# Editing a minibinder against a YCII-related domain protein

The starting design was a 64-residue minibinder that laid two helices and a leading loop against its target, a YCII-related domain-containing protein from Actinomycetes. All structures and binding outcomes here were computed, not measured.

Target sequence: MPRRSPWRRAPARPHTSETTEREASMKYLLLITANPAINAHFAALSDEERQREFQLYWDIESDLEASGELVDSKAVDGDTQFVVTRGTDGPTVTEAPAGDAEVVTGYYLVDVVDQARAAEIAARFPEAAVDGGGIRLTRVWTQDDFDAAMS

Starting design: RRSFLDFPYGSFGSPQALLQLIRYYLGPPSYNEEKQKKYIEIGVEIQKNADSLEEIIEYLKSLA

Folding the sequences together gives this model.
Amino acid sequence: MPRRSPWRRAPARPHTSETTEREASMKYLLLITANPAINAHFAALSDEERQREFQLYWDIESDLEASGELVDSKAVDGDTQFVVTRGTDGPTVTEAPAGDAEVVTGYYLVDVVDQARAAEIAARFPEAAVDGGGIRLTRVWTQDDFDAAMS
Amino acid sequence: RRSFLDFPYGSFGSPQALLQLIRYYLGPPSYNEEKQKKYIEIGVEIQKNADSLEEIIEYLKSLA
């Protein structure tokens, strides 16, 4: 019988590996997005409010650098994005819909102790405070996560 | 032309994009409070005055 259901699994093990004082790491992707509510918020800011929200971005990045939690971050082109589908003769490339669609304008990849910490970081961004706004937060699988699941 | 953030030069003027440009040309502030204040002042100056990415880059290069 070549197939078994289920396949054999390794016993679980504690989530305490060879890591130092900084416990097991979890990676999260924070997506900075724009939508009509977020756009309206930024359009309504005074100069002083814009400066304060710019300061907040600097403070978040500086704090994450100091703590070692910042893995990578990039702003992306939020004005020109595409959807690619399979066409008959190769890819079909279409500009992403404008208007009500949520658009990614950047990302942060963070290395944190748990989801609660990732959520604390996400909540600091101005977009998180906008009614109808938010930061998209999603787990990024790591080899340590796979190893932990196998133990 | 439409910016998803209401900045004068489109998505290049988002807080994250401007921060990225400043760090690239002037280097990271490296927990230096004076440098952080200076970079914020530079960012504000850009937001108020620049009309294009080319102007932003030329300004940053002049400060580097």
């Amino acid at each position: 019988m070549p197939r078994r259901s289920p396949w054999r699994r390794a016993p679980a093990r504690p989530h305490t590996s060879e890591t130092t004082e900084r416990e097991a790491s979890m990676k999260y992707l924070l997506l900075i997005t724009a939508n009509p509510a977020i756009n309206a918020h930024f359009a309504a800011l005074s100069d002083e409010e814009r400066q304060r929200e710019f300061q907040l971005y600097w403070d978040i990045e500086s704090d994450l650098e100091a703590s070692g939690e910042l893995v990578d971050s990039k702003a992306v082109d939020g004005d020109t994005q595409f959807v690619v589908t399979r066409g008959t003769d190769g890819p079909t490339v279409t500009e992403a819909p404008a208007g009500d669609a949520e658009v990614v304008t950047g990302y942060y990849l963070v290395d944190v102790v748990d989801q609660a910490r990732a959520a604390e970081i996400a909540a600091r961004f101005p977009e998180a405070a906008v009614d109808g706004g938010g930061i998209r937060l999603t787990r990024v699988w790591t080899q340590d996560d796979f190893d932990a699941a196998m133990s | 032309r439409r910016s998803f953030l209401d900045f004068p030069y489109g998505s290049f003027g988002s807080p994250q994009a401007l921060l990225q440009l400043i760090r690239y040309y002037l280097g990271p502030p490296s927990y230096n409070e004076e440098k952080q204040k200076k970079y914020i002042e530079i960012g504000v100056e850009i937001q108020k005055n620049a009309d294009s990415l080319e102007e932003i880059i030329e300004y940053l290069k002049s400060l580097a």

From helix 1, Pro15, Leu18 and Leu19 covered an aromatic patch formed by target Phe54, Tyr57 and Trp58. Binder Gln16 and Gln20 hydrogen-bonded to the backbone of the target's strands, while Arg23 paired with target Glu61. Helix 2 leaned on target Gln51, Gln55 and Trp58.

1. The first mutant changed Arg2 to Tyr, Leu19 to Arg and Ile22 to Tyr, and was strongly disfavored by the calculation. No reliable binding arrangement emerged. Of the three original residues, only Leu19 had steadily touched the target, so putting a charge against the aromatic patch was a plausible cause.

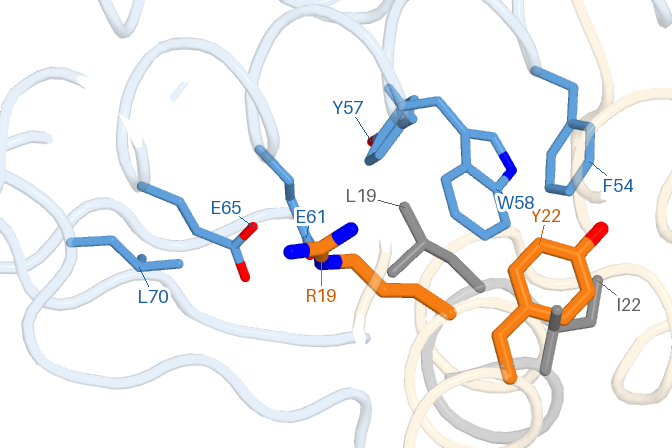
Leu19 to Arg and Ile22 to Tyr, overlaid on the earlier pose near target Phe54, Tyr57 and Trp58, with old side chains gray, new ones orange and target residues blue. Here and below, any dashes link polar atoms that lie close in one sampled model; the text goes by what most predictions agree on, which may be fewer bonds.

2. Changing Asp6 to Lys, Leu19 to Phe and Val44 to Ile was predicted to diminish binding greatly. The originals had touched target Ala43, the aromatic patch and target Gln51, respectively; the mutant could not be placed confidently. A rigid ring may have crowded the patch.

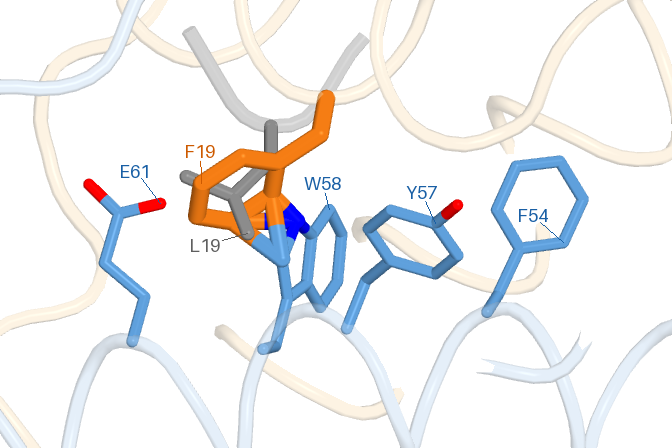
Leu19 to Phe beside target Phe54, Tyr57 and Trp58.

3. Phe4 to Tyr left predicted binding about the same and was not kept. The loop residue lost its packing against target Ala34 and Asp79, suggesting that those contacts mattered little.

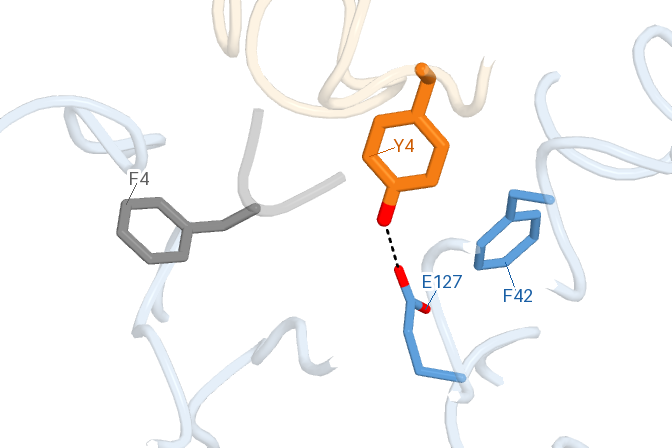
Phe4 to Tyr, overlaid on the new pose, with target Phe42 and Glu127.

4. Phe4 to Gln, Leu5 to Phe and Gln20 to Thr were together roughly neutral in the calculation. The binder shifted, and these positions gave up their contacts, including those with target Phe42, Lys74 and Ala75. Why that cost so little was unclear. The starting design stayed.

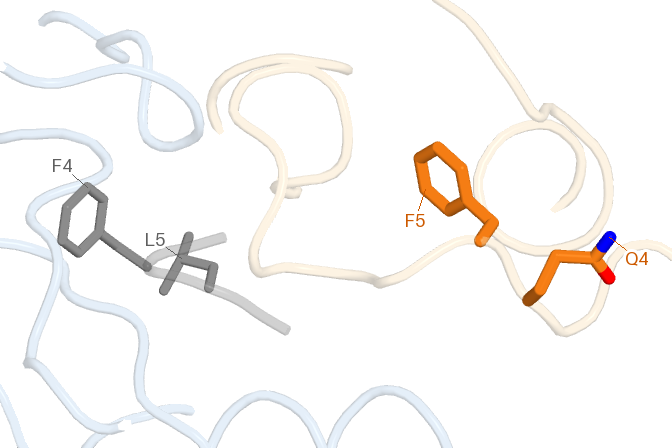
Phe4 to Gln and Leu5 to Phe, overlaid on the new pose.

5. Gln36 to Lys, in helix 2, was predicted to stabilize the complex. Glutamine had made no lasting contact, whereas lysine lay against target Trp58, formed a salt bridge with target Asp59 and hydrogen-bonded to target Ser62. Its hydrocarbon stem and positive tip apparently suited a ring beside an acid. This became the best design so far.

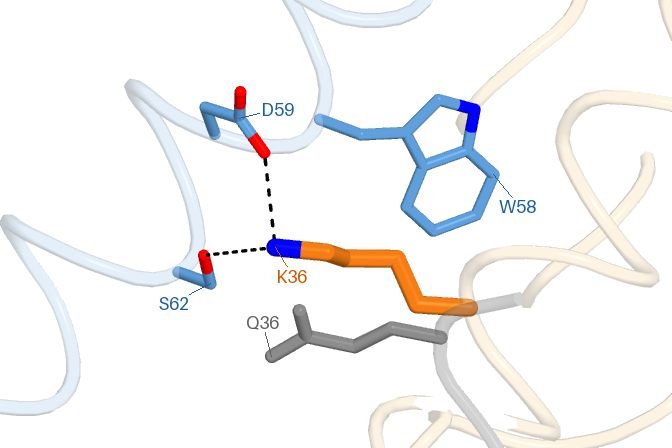
Gln36 to Lys with target Trp58, Asp59 and Ser62.

6. The combination of Pro15 to Leu, Ile22 to Leu and Lys36 to Arg was disfavored by the calculation. Leu15 added contacts with target Phe42 and Glu53, and Arg36 kept the salt bridge, but binder positions 22 and 23 lost touch with target Trp58. The new packing may not have repaid that loss.

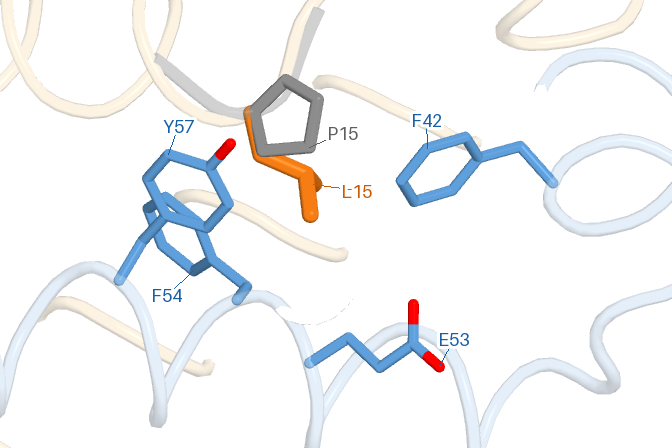
Pro15 to Leu among target Phe42, Glu53, Phe54 and Tyr57.

7. With Gln20 to Glu, Pro29 to Ala and Tyr39 to Arg, predicted binding diminished. Glu20 kept the hydrogen bond to the backbone of target Ala75 but lost the one to target Ser73. Ala29 no longer reached target Trp58, and Arg39, though still against that ring, was perhaps a poorer partner than tyrosine.

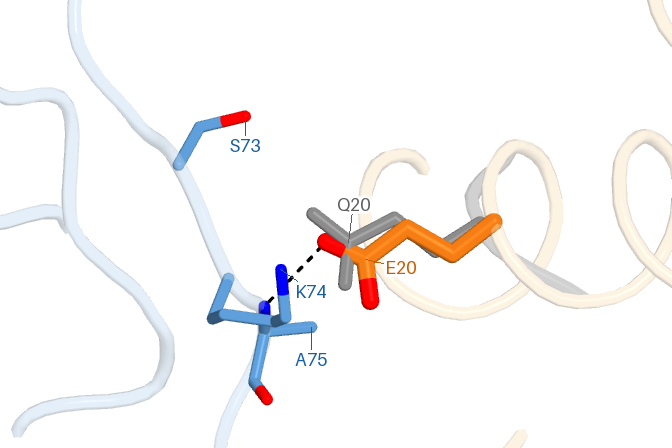
Gln20 to Glu beside target Ser73, Lys74 and Ala75.

8. Leu19 to Met, Tyr31 to Phe and Ile40 to Leu were predicted to destabilize the complex severely. Met19 stayed on the aromatic patch and Phe31 on target Ala66, but the binder moved. Positions 36 and 40 left target Trp58, and the salt bridge to target Asp59 broke. With such conservative edits, side-chain shape seemed the likely issue.

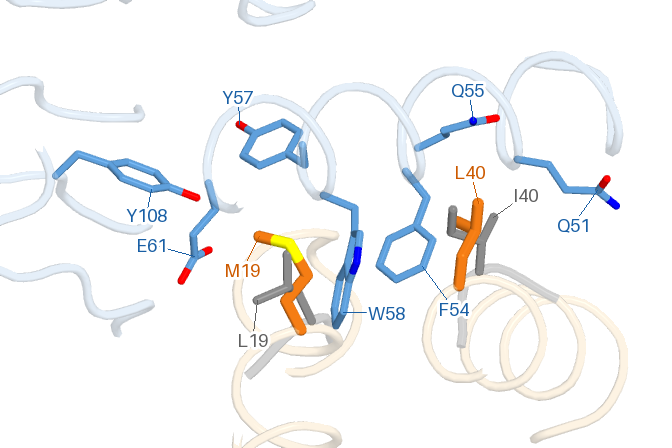
Leu19 to Met and Ile40 to Leu around target Phe54, Gln55, Tyr57 and Trp58.

9. Ser14 to Arg, Gln20 to Glu and Pro29 to Ala were predicted to boost binding. Serine, just before helix 1, had lacked a steady partner. In a shifted pose, Arg14 rested on target Phe42, hydrogen-bonded to the backbone of target Thr33 and formed a salt bridge with target Glu127. The other two edits had appeared in disfavored mutant 7, so the long, positive arginine probably drove the gain, though it was never tested alone. All three entered the best design so far.

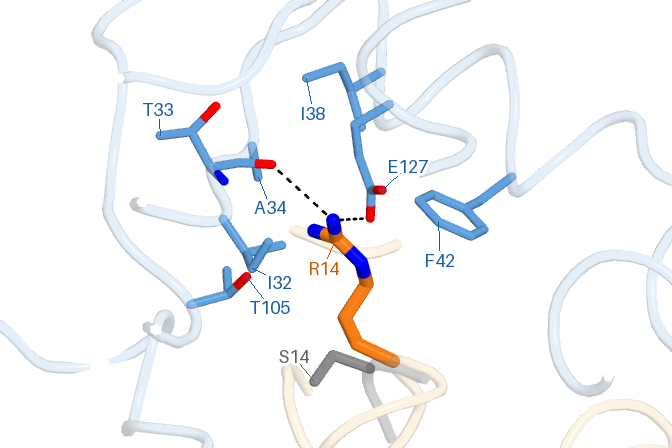
Ser14 to Arg with target Thr33, Phe42 and Glu127.

10. A mutant carrying Arg14 to Leu, Gln16 to Asp and Ala29 to Val was heavily disfavored by the calculation. Leu14 still touched target Phe42 but could not replace arginine's polar bonds. Asp16, possibly too short, lost target Ala75, Tyr108 and the backbone bond to target Tyr107. Val29 remained on target Trp58.

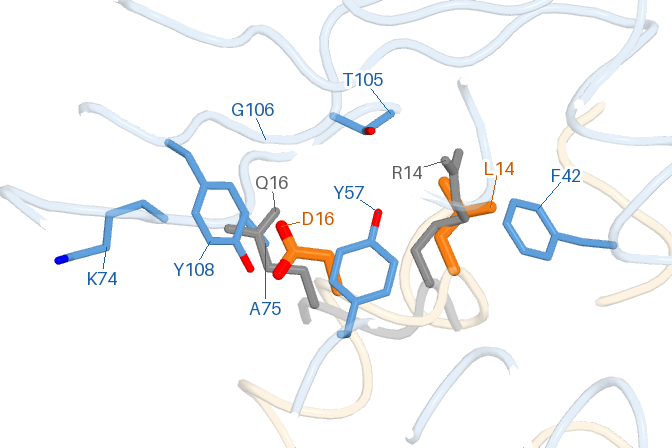
Gln16 to Asp and Arg14 to Leu near target Phe42, Tyr57 and Tyr108.

11. Arg14 to Pro, Gln16 to Pro and Lys36 to Arg sharply diminished predicted binding, leaving no trustworthy model of the complex. Proline could not supply the side-chain hydrogen bonds that positions 14 and 16 had made to the target's backbone, and may have distorted the start of helix 1.

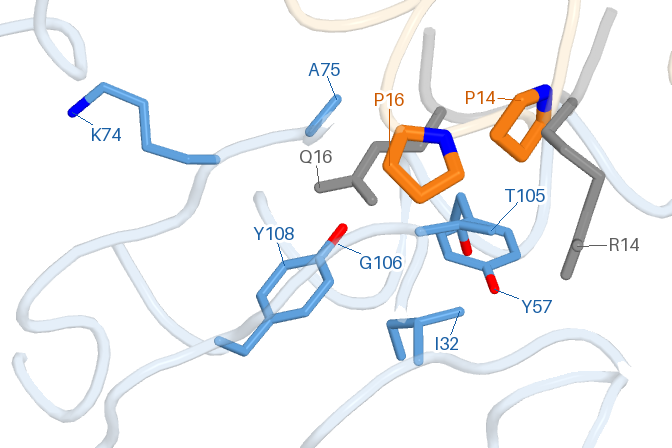
Gln16 to Pro and Arg14 to Pro near target Ile32, Tyr57 and Tyr108.

12. Changing Arg14 to Phe, Pro15 to Glu and Gly43 to Val was predicted to destabilize the complex greatly. The binder found no convincing position. The edits removed the salt bridge to target Glu127, put an acid where proline had met aromatic rings and added bulk near target Phe54; any could have contributed.

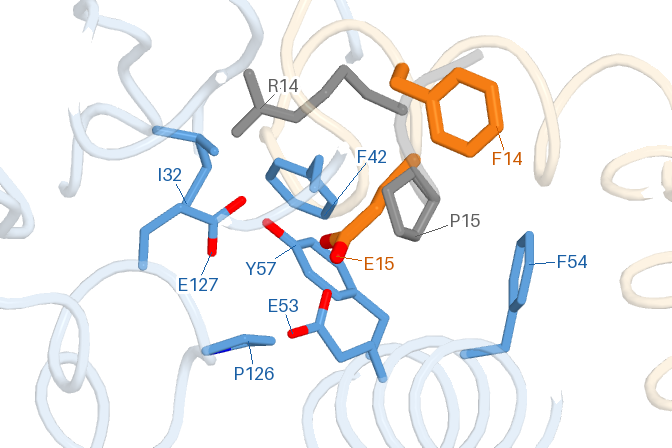
Arg14 to Phe and Pro15 to Glu, overlaid on the earlier pose, with target Phe42, Phe54 and Glu127.

13. Asp6 to Ser, Arg14 to Ser and Lys36 to Gln were disfavored by the calculation. Neither serine held the target, and Gln36 contacted target Trp58 without pairing with target Asp59. Binder Tyr9 picked up target Phe42 and Glu127, apparently too little to replace the lost salt bridges.

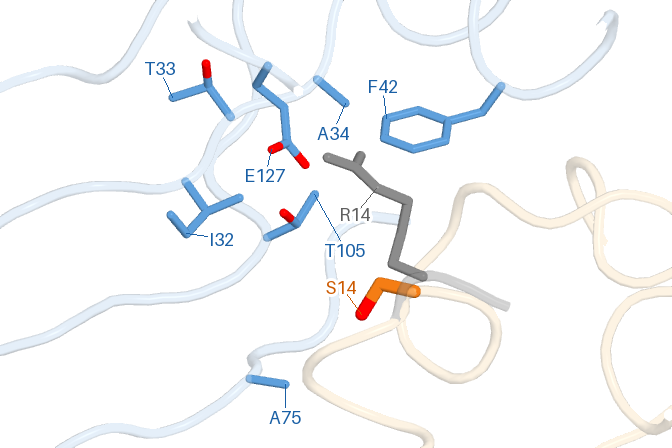
Arg14 to Ser with target Thr33, Phe42 and Glu127.

14. After Leu19 to Ala, Glu20 to His and Gly43 to Ser, predicted binding diminished steeply. Without a dependable pose, the new contacts were unknown. Alanine was probably too small to cover the aromatic patch, and histidine may have disturbed the backbone bond to target Ala75.

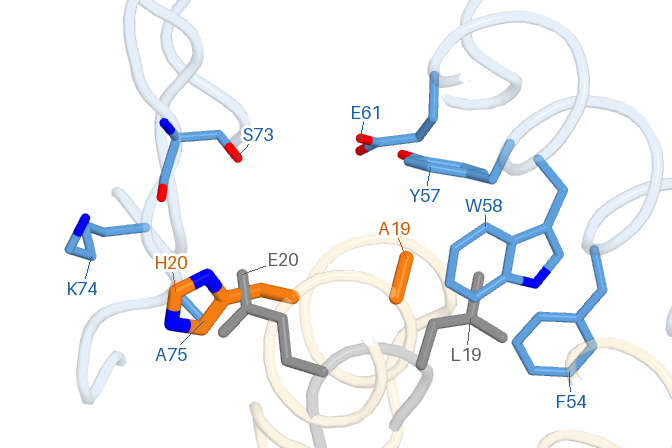
Glu20 to His and Leu19 to Ala near target Phe54, Trp58 and Ala75.

15. Leu18 to Ile, Tyr31 to Lys and Gly43 to Ala were favored by the calculation. Glycine had only grazed target Phe54, whereas alanine packed against it and may also have steadied helix 2. Ile18 stayed on the same ring, Lys31 had no lasting contact, and binder Lys48 gained target Arg50. No edit was isolated, and all three joined the best design so far.

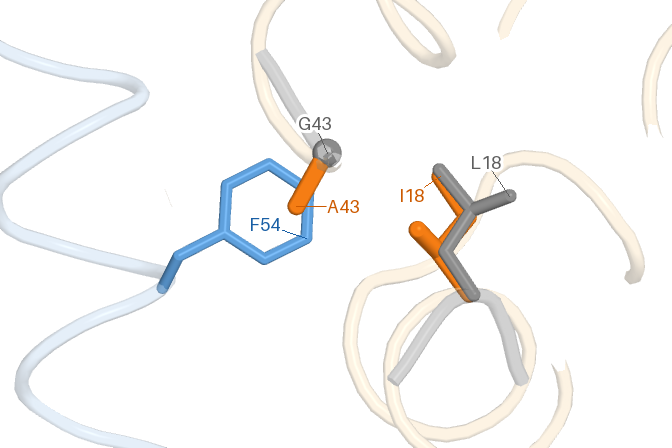
Leu18 to Ile and Gly43 to Ala beside target Phe54.

16. Tyr9 to Phe, Glu20 to Gln and Gln47 to Leu were predicted to destabilize the complex substantially, and its geometry became uncertain. Earlier designs had tolerated Gln20, and Tyr9 had only brushed target Phe42. Suspicion therefore fell on Leu47, which could not reproduce glutamine's hydrogen bond from helix 2 to target Arg50.

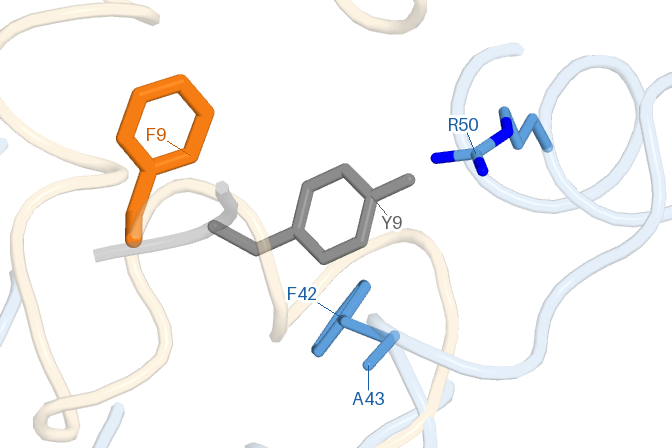
Tyr9 to Phe, overlaid on the earlier pose, with target Phe42, Ala43 and Arg50.

17. Combining Pro15 to Gln, Leu19 to Ile and Gln47 to Lys was strongly disfavored by the calculation. No credible placement resulted. The helix 1 edits may have spoiled the fit to the aromatic patch, while Lys47 may have repelled target Arg50.

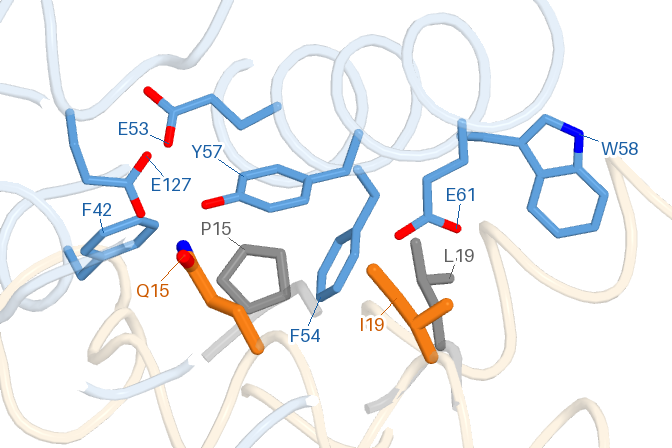
Pro15 to Gln and Leu19 to Ile, overlaid on the earlier pose, with target Phe54, Tyr57 and Trp58.

Mutant 15 was the best overall, strongly favored by the calculation over the start. It carried Ser14 to Arg, Leu18 to Ile, Gln20 to Glu, Pro29 to Ala, Tyr31 to Lys, Gln36 to Lys and Gly43 to Ala.

Final design: RRSFLDFPYGSFGRPQAILELIRYYLGPASKNEEKKKKYIEIAVEIQKNADSLEEIIEYLKSLA

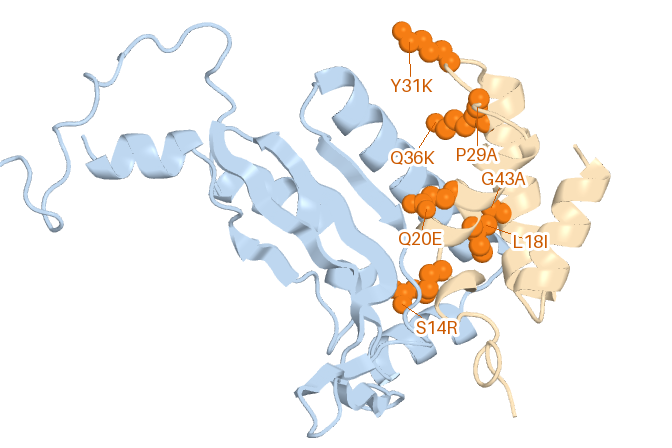
The final complex, with the target pale blue, the binder pale orange and side chains that differ from the start as orange spheres.

So what did this target want? The predictions favored closely fitted nonpolar side chains over target Phe54, Tyr57 and Trp58: binder Pro15, Ile18 and Leu19, backed by aromatic Tyr39, branched Ile40 and small Ala43. At the rim, they favored long, positive side chains, with Arg14 reaching target Glu127 and Lys36 reaching target Asp59. They also favored designs that kept hydrogen bonds from Gln16 and position 20 to the target's strands, and from Gln47 to target Arg50.

The predictions argued against shortening those polar side chains or putting charge into the center of the aromatic patch. Above all, they favored leaving binder Leu19 alone: every mutant that replaced it, even with Met or Ile, was strongly disfavored, although each carried other edits too.